User: The target is a phosphotransferase system IIA component, and the starting design is a 92-residue minibinder.

Target sequence: MFKLFKAKEVSTELAAPITGQFVPLDQVADPVFAQKMAGDGFGVQPTSDTVYSPVSGTITNIFKTKHALGIKTDSGLEILVHIGLDTVELAGKPFEILVEEGQSVSTTTQLAKVDFEMIRESQKAETVLVLVTNMDRVKTLTFEKAADVTVSAAETVGTVITQ

Starting design: MKIKFFIKALLTYLFGDEEKFLEELKEEAEKEGEEFDEEFAKEILKVFKKLSEKEQYELLKEFADMYIEGKGEEELKKKIKEVKEKLDKEEQ

Structure prediction before any mutation:
Amino acid sequence: MFKLFKAKEVSTELAAPITGQFVPLDQVADPVFAQKMAGDGFGVQPTSDTVYSPVSGTITNIFKTKHALGIKTDSGLEILVHIGLDTVELAGKPFEILVEEGQSVSTTTQLAKVDFEMIRESQKAETVLVLVTNMDRVKTLTFEKAADVTVSAAETVGTVITQ
Amino acid sequence: MKIKFFIKALLTYLFGDEEKFLEELKEEAEKEGEEFDEEFAKEILKVFKKLSEKEQYELLKEFADMYIEGKGEEELKKKIKEVKEKLDKEEQ
């Protein structure tokens, strides 16, 4: 059974952006993200303070409040890295951005150093989210990790097949 | 147009560029066979652009709550009118 549905199908691995515990997206404590309104993906409850790129690509956007960054892969996936929940309210204070717009990155590139103690003290969730925001480009998205499993930064946790 | 289309389109604007807002909203309406109200879409975008990033997130959360509660376009229009009036007062 030859199956030719494979014009322009590209496999892209999604890596954990930070060391911590894997969080399935539907268990994230924010209904916009949990209901996939911003796209599909996963979270990590962090146990470390350095955020890495979950993909190879190019930085497309850094929010003025520094809590989120956009990355575009060569396959055309648009990836959002969103650090914490409701952290836009912290006006950039916890975040030291280590990259700039237009920079090429890989899964070993540090995007940010984060003061998670400040986030906790502000009574905000620390979960780091990785979302594919242009799901029309996605044929399949699979994850190989269960809830609360420990993952390391740069460890592959999922695979996207584009269409 | 359904509230979920505006949520998705505003998130596209927030993470990309404003040209994708109208394109995304039109595509969602066409997929569902709904009429695309370009003037209202442009009004929403004008209001959204005047908001700070924090206010943009707050408005998106309110739209998400409306969607979850099963509210429709009339409640969305009412909310946009309220936000626009508040912004106009702040400019005076």

How does it sit?

Expert: All structures and outcomes here are computed, not measured. The binder's helix 1 lies against the target's Met37, Ala38, Phe63 and Leu80. Helix 4 also touches Met37 and Phe63, and extends to the target's Lys64, Thr65, His67, His82, Asp86, Val88 and Glu89. Each step swaps binder residues in the incumbent, the best design so far.

User: The first step is Tyr57 to Trp with Tyr67 to Phe. Tyr57 hydrogen-bonds to target His67 and His82 and packs against both and Val88; Tyr67 rests on target Met37. Does this enhance binding?

Expert: No, predicted binding falls, and the model cannot place the binder reliably. Losing the Tyr57 hydroxyl may cost its hydrogen bonds, but the swaps are not separated.

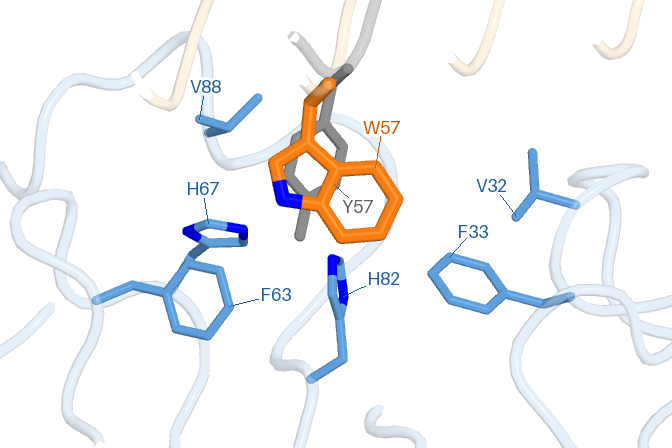
Tyr57 to Trp near target His67, His82 and Val88, with the old side chain gray, the new one orange and target residues blue. Here and below, any dashes link polar atoms that lie close in one sampled model; some don't hold up in repeat predictions, and the text doesn't count them.

User: Next come Thr12 to Ala and Glu53 to Leu. Thr12 has no steady contact; Glu53 touches target Phe63 and hydrogen-bonds to Thr65 and the backbone of Lys64 and Thr65. Is affinity gained or lost?

Expert: Predicted affinity is gained, making this the incumbent. The pose shifts: Leu53 lies against Phe63, Thr65 and Val88, and binder Lys8 reaches target Met37. Ala12 makes no steady contact. Leucine plausibly suits this largely nonpolar patch better than a charge, though neither swap is isolated.

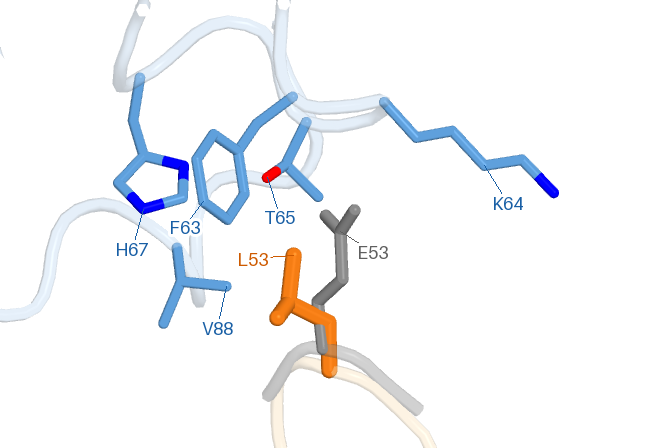
Glu53 to Leu beside target Phe63, Thr65 and Val88.

User: Would Lys20 to Leu with Lys54 to Arg mature affinity? Lys20, in helix 2, forms a salt bridge with target Glu78, and Lys54 leans on target Glu89.

Expert: No, predicted affinity erodes. Leu20 loses the bridge, and Arg54 only grazes Val88 and Glu89. Either weakened contact could be responsible.

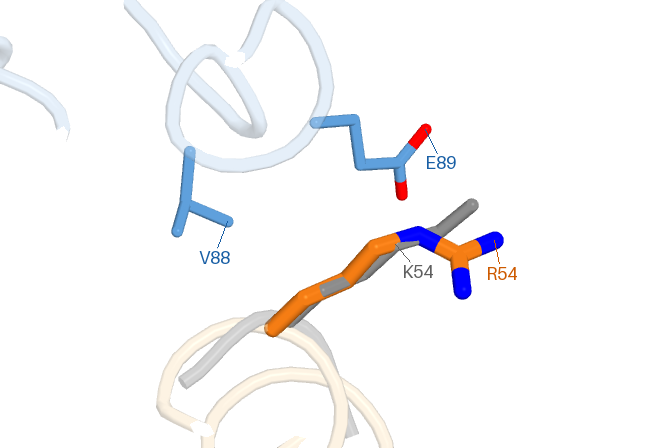
Lys54 to Arg near target Val88 and Glu89.

User: Leu11 packs against target Val32, Met37 and Ala38, and Leu53 against Phe63, Thr65 and Val88. Does Leu11 to Val with Leu53 to Phe enhance binding?

Expert: No, predicted binding drops sharply, with no dependable pose. Valine may reach too little and phenylalanine too far, so staying hydrophobic seems insufficient.

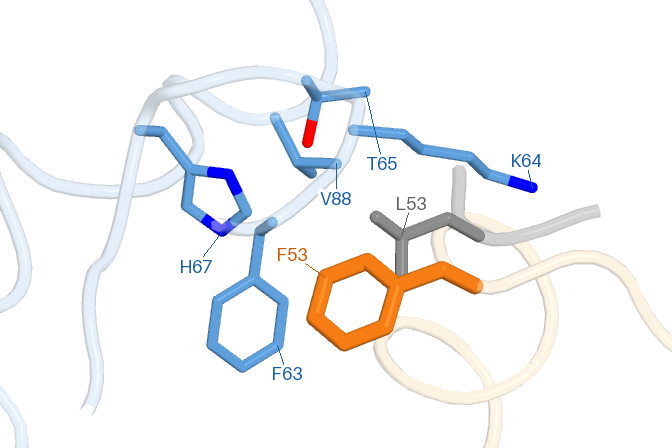
Leu53 to Phe beside target Phe63, Thr65 and Val88.

User: Leu14 touches target Phe63, while Phe15 sits among target Phe33, Ala38, Phe63 and Leu80. Do Leu14 to Arg and Phe15 to Met gain or lose affinity?

Expert: They lose a great deal in the prediction, and the binder's placement becomes uncertain. Adding a charge and removing a ring probably both suit this oily surface poorly.

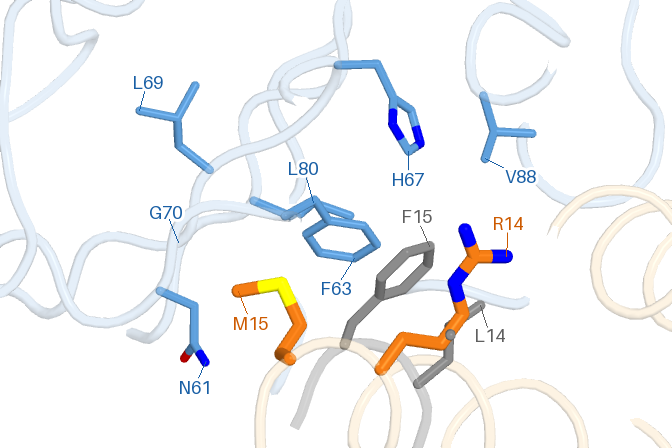
Leu14 to Arg and Phe15 to Met near target Phe63 and Leu80.

User: Ile7 rests on target Met37. Would Ile7 to Trp be affinity-maturing?

Expert: No, computed affinity erodes severely, and no reliable pose emerges. This lone swap suggests there is too little room for a bulky ring.

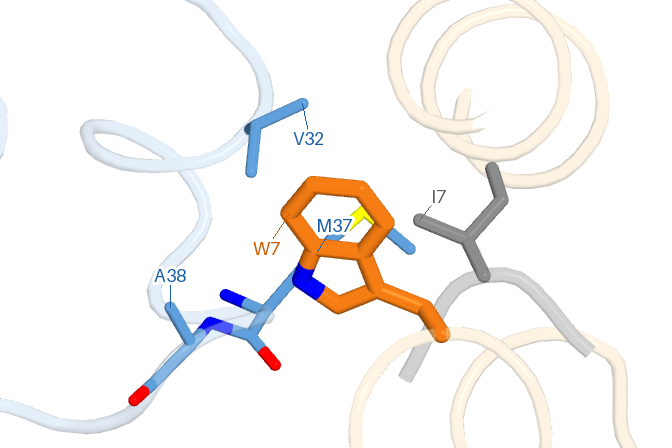
Ile7 to Trp near target Val32, Met37 and Ala38.

User: Does Leu14 to Ala with Tyr57 to Met enhance binding? Leu14 meets target Phe63; Tyr57 hydrogen-bonds to the target histidines and touches Val88.

Expert: No, modelled binding is much weaker, without a trustworthy pose. Alanine offers less packing surface, and methionine cannot replace the hydroxyl; either may matter.

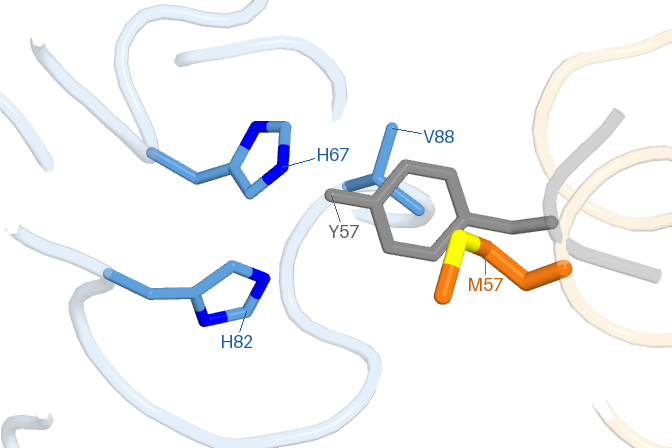
Tyr57 to Met beside target His67, His82 and Val88.

User: Now Phe15 to Trp and Ala64 to Ile. Phe15 occupies its hydrophobic patch, and Ala64 just brushes target Val32. Does affinity rise or fall?

Expert: It is predicted to fall steeply, leaving the pose unresolved. Both side chains grow, so crowding is a reasonable guess.

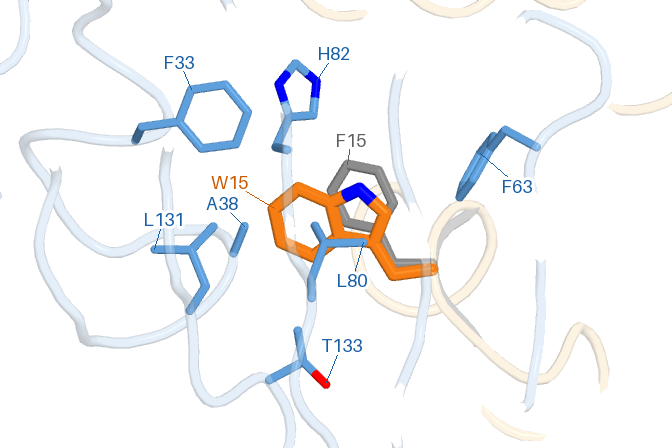
Phe15 to Trp, laid onto the earlier design's pose, among target Phe33, Ala38, Phe63 and Leu80.

User: Lys8 lies along target Met37. Would Lys8 to Arg mature affinity?

Expert: No, predicted affinity erodes. Arg8 scarcely reaches Met37, although binder Ala64 gains contact with it and binder Ile68 meets target Gln35. Since the charge is unchanged, nonpolar packing may be what position 8 supplies.

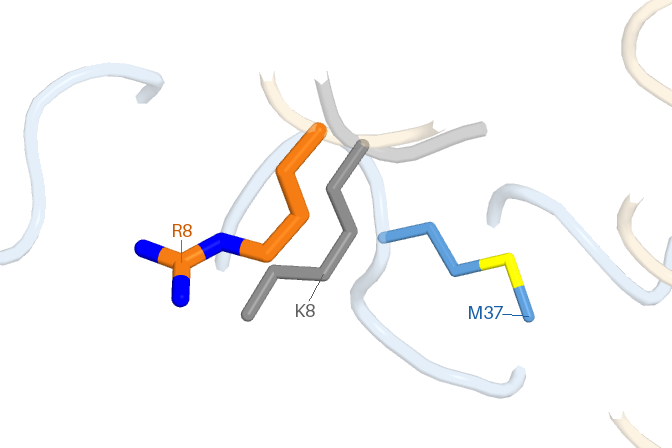
Lys8 to Arg beside target Met37.

User: Tyr67 also rests on target Met37. Does Tyr67 to Trp enhance binding?

Expert: No, predicted binding is essentially unaltered, so the incumbent stays. Trp67 keeps Met37 and adds target Gln35, suggesting room for a larger ring but little reward.

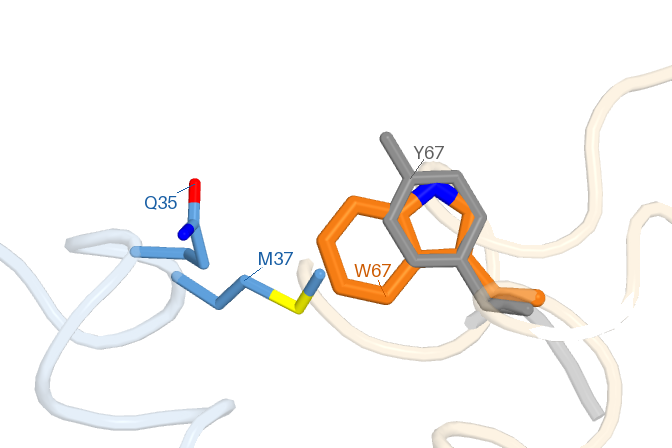
Tyr67 to Trp near target Gln35 and Met37.

User: Take Leu11 to Arg with Leu53 to Thr. Leu11 covers target Val32, Met37 and Ala38; Leu53 covers Phe63, Thr65 and Val88. Is that a gain or a loss?

Expert: A large predicted loss, with no settled placement. Arginine would bring charge into a nonpolar contact, and threonine is shorter and more polar than leucine. Either could explain it.

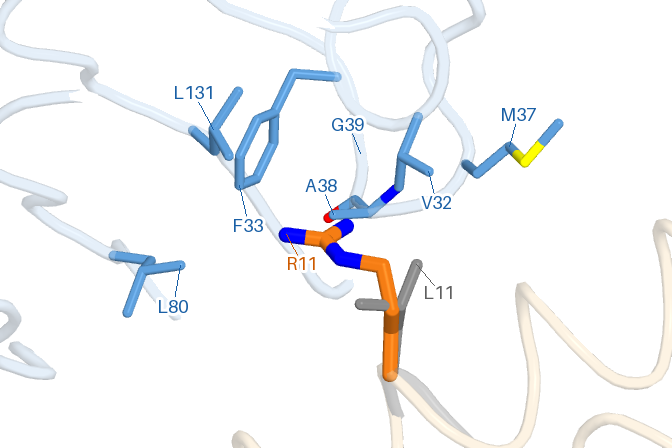
Leu11 to Arg, laid onto the earlier design's pose, near target Val32, Met37 and Ala38.

User: Lys8 touches target Met37, and Lys54 touches target Glu89. Would Lys8 to Ile with Lys54 to His be affinity-maturing?

Expert: No, computed affinity stays flat, and neither swap is kept. Both new residues retain those partners. Unless their effects cancel, packing seems to matter more here than lysine's charge.

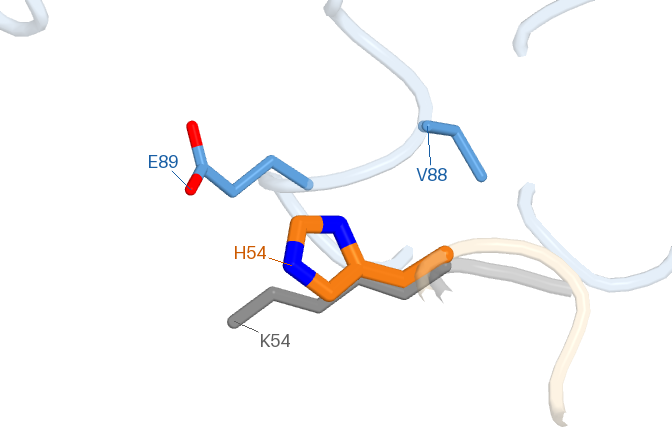
Lys54 to His near target Val88 and Glu89.

User: Does Lys4 to Pro with Phe15 to Ser enhance binding? Lys4 skims target Met37, and Phe15 contacts target Phe33, Ala38, Phe63 and Leu80.

Expert: No, predicted binding is greatly reduced, and the pose is unreliable. Serine would leave the hydrophobic patch uncovered, while proline could disturb helix 1.

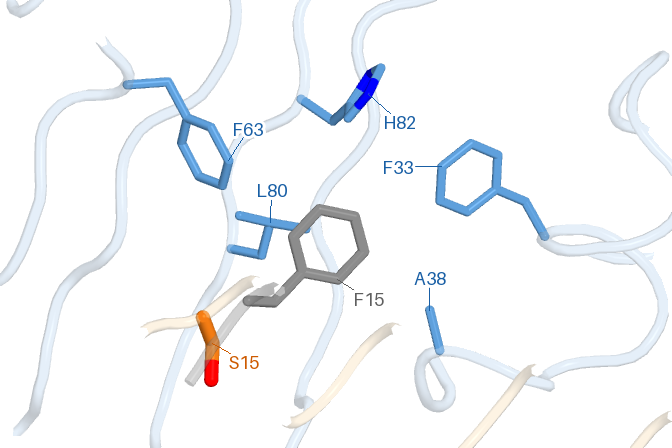
Phe15 to Ser, laid onto the earlier design's pose, near target Phe33, Phe63 and Leu80.

User: What about Phe15 to Leu, on that same patch, with Lys54 to Met, beside target Glu89? Is affinity gained or lost?

Expert: Much is lost in the prediction, again without a credible pose. Every Phe15 replacement so far accompanies a large drop, hinting that its shape matters, though each has a companion swap.

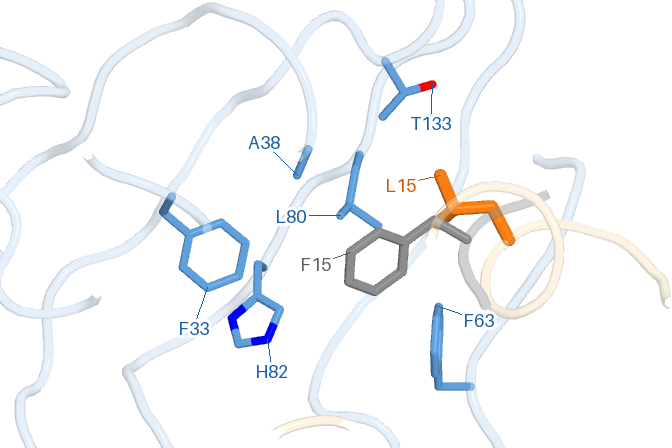
Phe15 to Leu among target Phe33, Ala38, Phe63 and Leu80.

User: Would Ile7 to Val, at the contact with target Met37, mature affinity?

Expert: Yes, predicted affinity matures, giving a new incumbent. Val7 still touches Met37. Binder Lys4 now packs there too, and binder Lys61 and Ala64 reach target Pro31, while Phe15 loses Ala38. A smaller side chain may let the helices settle closer, consistent with the tryptophan result.

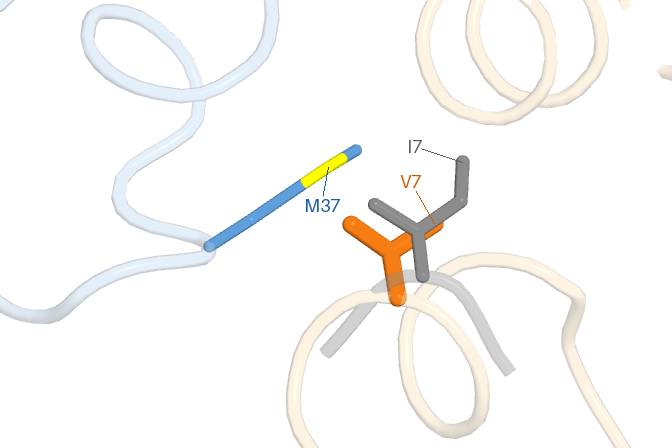
Ile7 to Val beside target Met37.

User: Leu11 contacts target Val32, Met37 and Ala38; Lys61 touches target Pro31 and forms a salt bridge with Asp86. Does Leu11 to Ala with Lys61 to Leu enhance binding?

Expert: No, modelled binding weakens. Ala11 keeps only Ala38, and Leu61 only Pro31. Phe15 gains target Phe33 and Ala38, but binder Lys4 leaves Met37 and Ile68 leaves Gln35. Reduced packing and the missing bridge are both plausible causes.

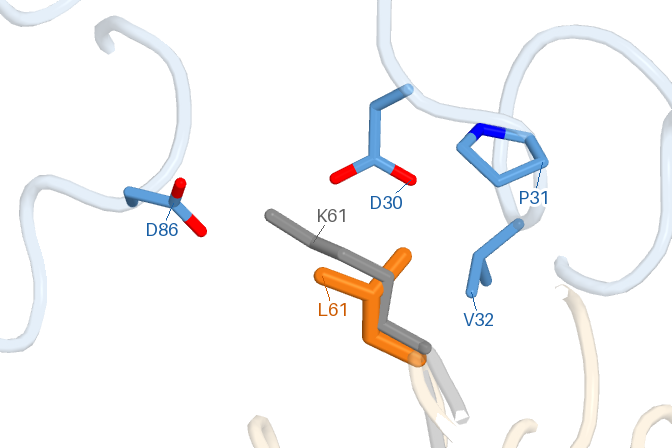
Lys61 to Leu near target Asp30, Pro31 and Asp86.

User: Next are Lys31 to Glu and Leu53 back to Glu. Lys31 has no steady partner; Leu53 lies on target Phe63, Thr65 and Val88. Does affinity go up or down?

Expert: Down, by prediction. Glu31 stays clear of the target. Glu53 recovers its hydrogen bonds but loses Val88, and the binder's Lys4, Lys61 and Ala64 give up their recent packing gains. This supports leucine over hydrogen bonding here, although Glu31 may contribute.

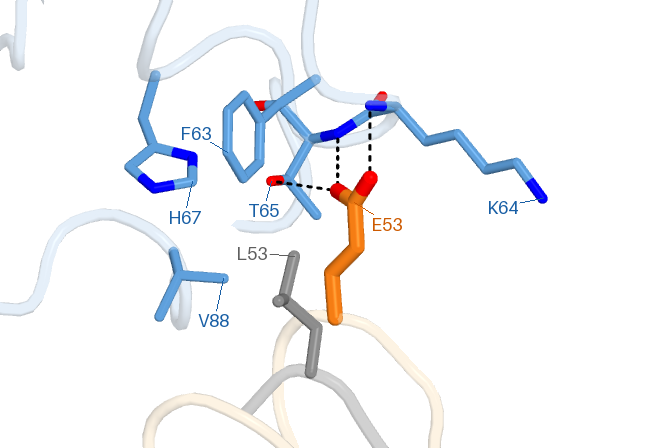
Leu53 to Glu beside target Phe63, Lys64 and Thr65.

User: Would Phe36 to Leu with Glu58 to Lys be affinity-maturing? Phe36, in a loop, has no steady target contact, and Glu58 sits near the like-charged target Glu89.

Expert: Yes, computed affinity matures, and this becomes the incumbent. Neither new residue holds a steady contact. Phe15 regains Ala38, while Lys4 loses Met37 and Lys61 loses Pro31. Relief of repulsion is a likely reason, but an indirect effect of Leu36 remains possible.

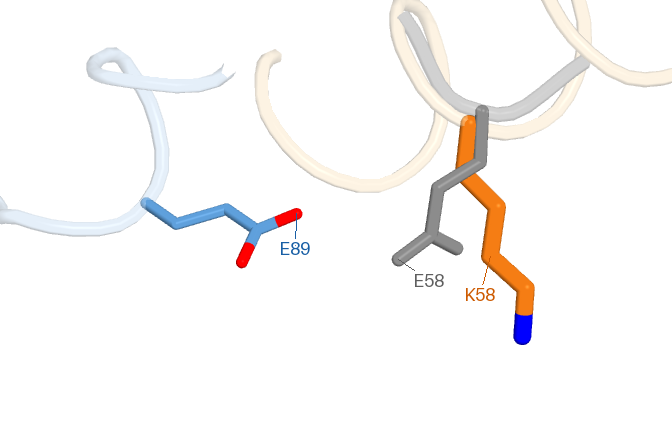
Glu58 to Lys near target Glu89.

User: Which design is best overall?

Expert: This incumbent, which has a confidently modelled interface and is predicted to bind far better than the start. It carries Ile7 to Val, Thr12 to Ala, Phe36 to Leu, Glu53 to Leu and Glu58 to Lys.

Final design: MKIKFFVKALLAYLFGDEEKFLEELKEEAEKEGEELDEEFAKEILKVFKKLSLKEQYKLLKEFADMYIEGKGEEELKKKIKEVKEKLDKEEQ

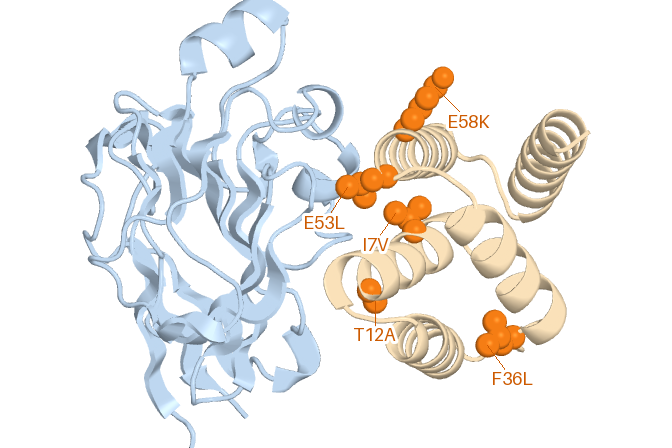
The final complex, with the target pale blue, the binder pale orange and side chains that differ from the start as orange spheres.

User: What does this target want from a binder?

Expert: The predictions favor closely fitted hydrophobic packing with well-placed polar partners. Around target Met37, that means the binder's compact Val7, Leu11, lysine or perhaps isoleucine at 8, small Ala64 and tyrosine or tryptophan at 67. Binder Phe15 covers target Ala38, Phe63 and Leu80, while Leu53 spans Phe63 and Val88.

They also favor keeping binder Tyr57 hydrogen-bonded to target His67 and His82, with salt bridges from binder Lys20 to Glu78 and from Lys61 to Asp30 and Asp86. Most of these preferences rest on paired swaps, so they are less certain than those from single changes.

They argue against bulk at binder position 7, arginine at 8, replacing Leu11 or Phe15, charge on the nonpolar patches, and probably an acidic side chain near target Glu89.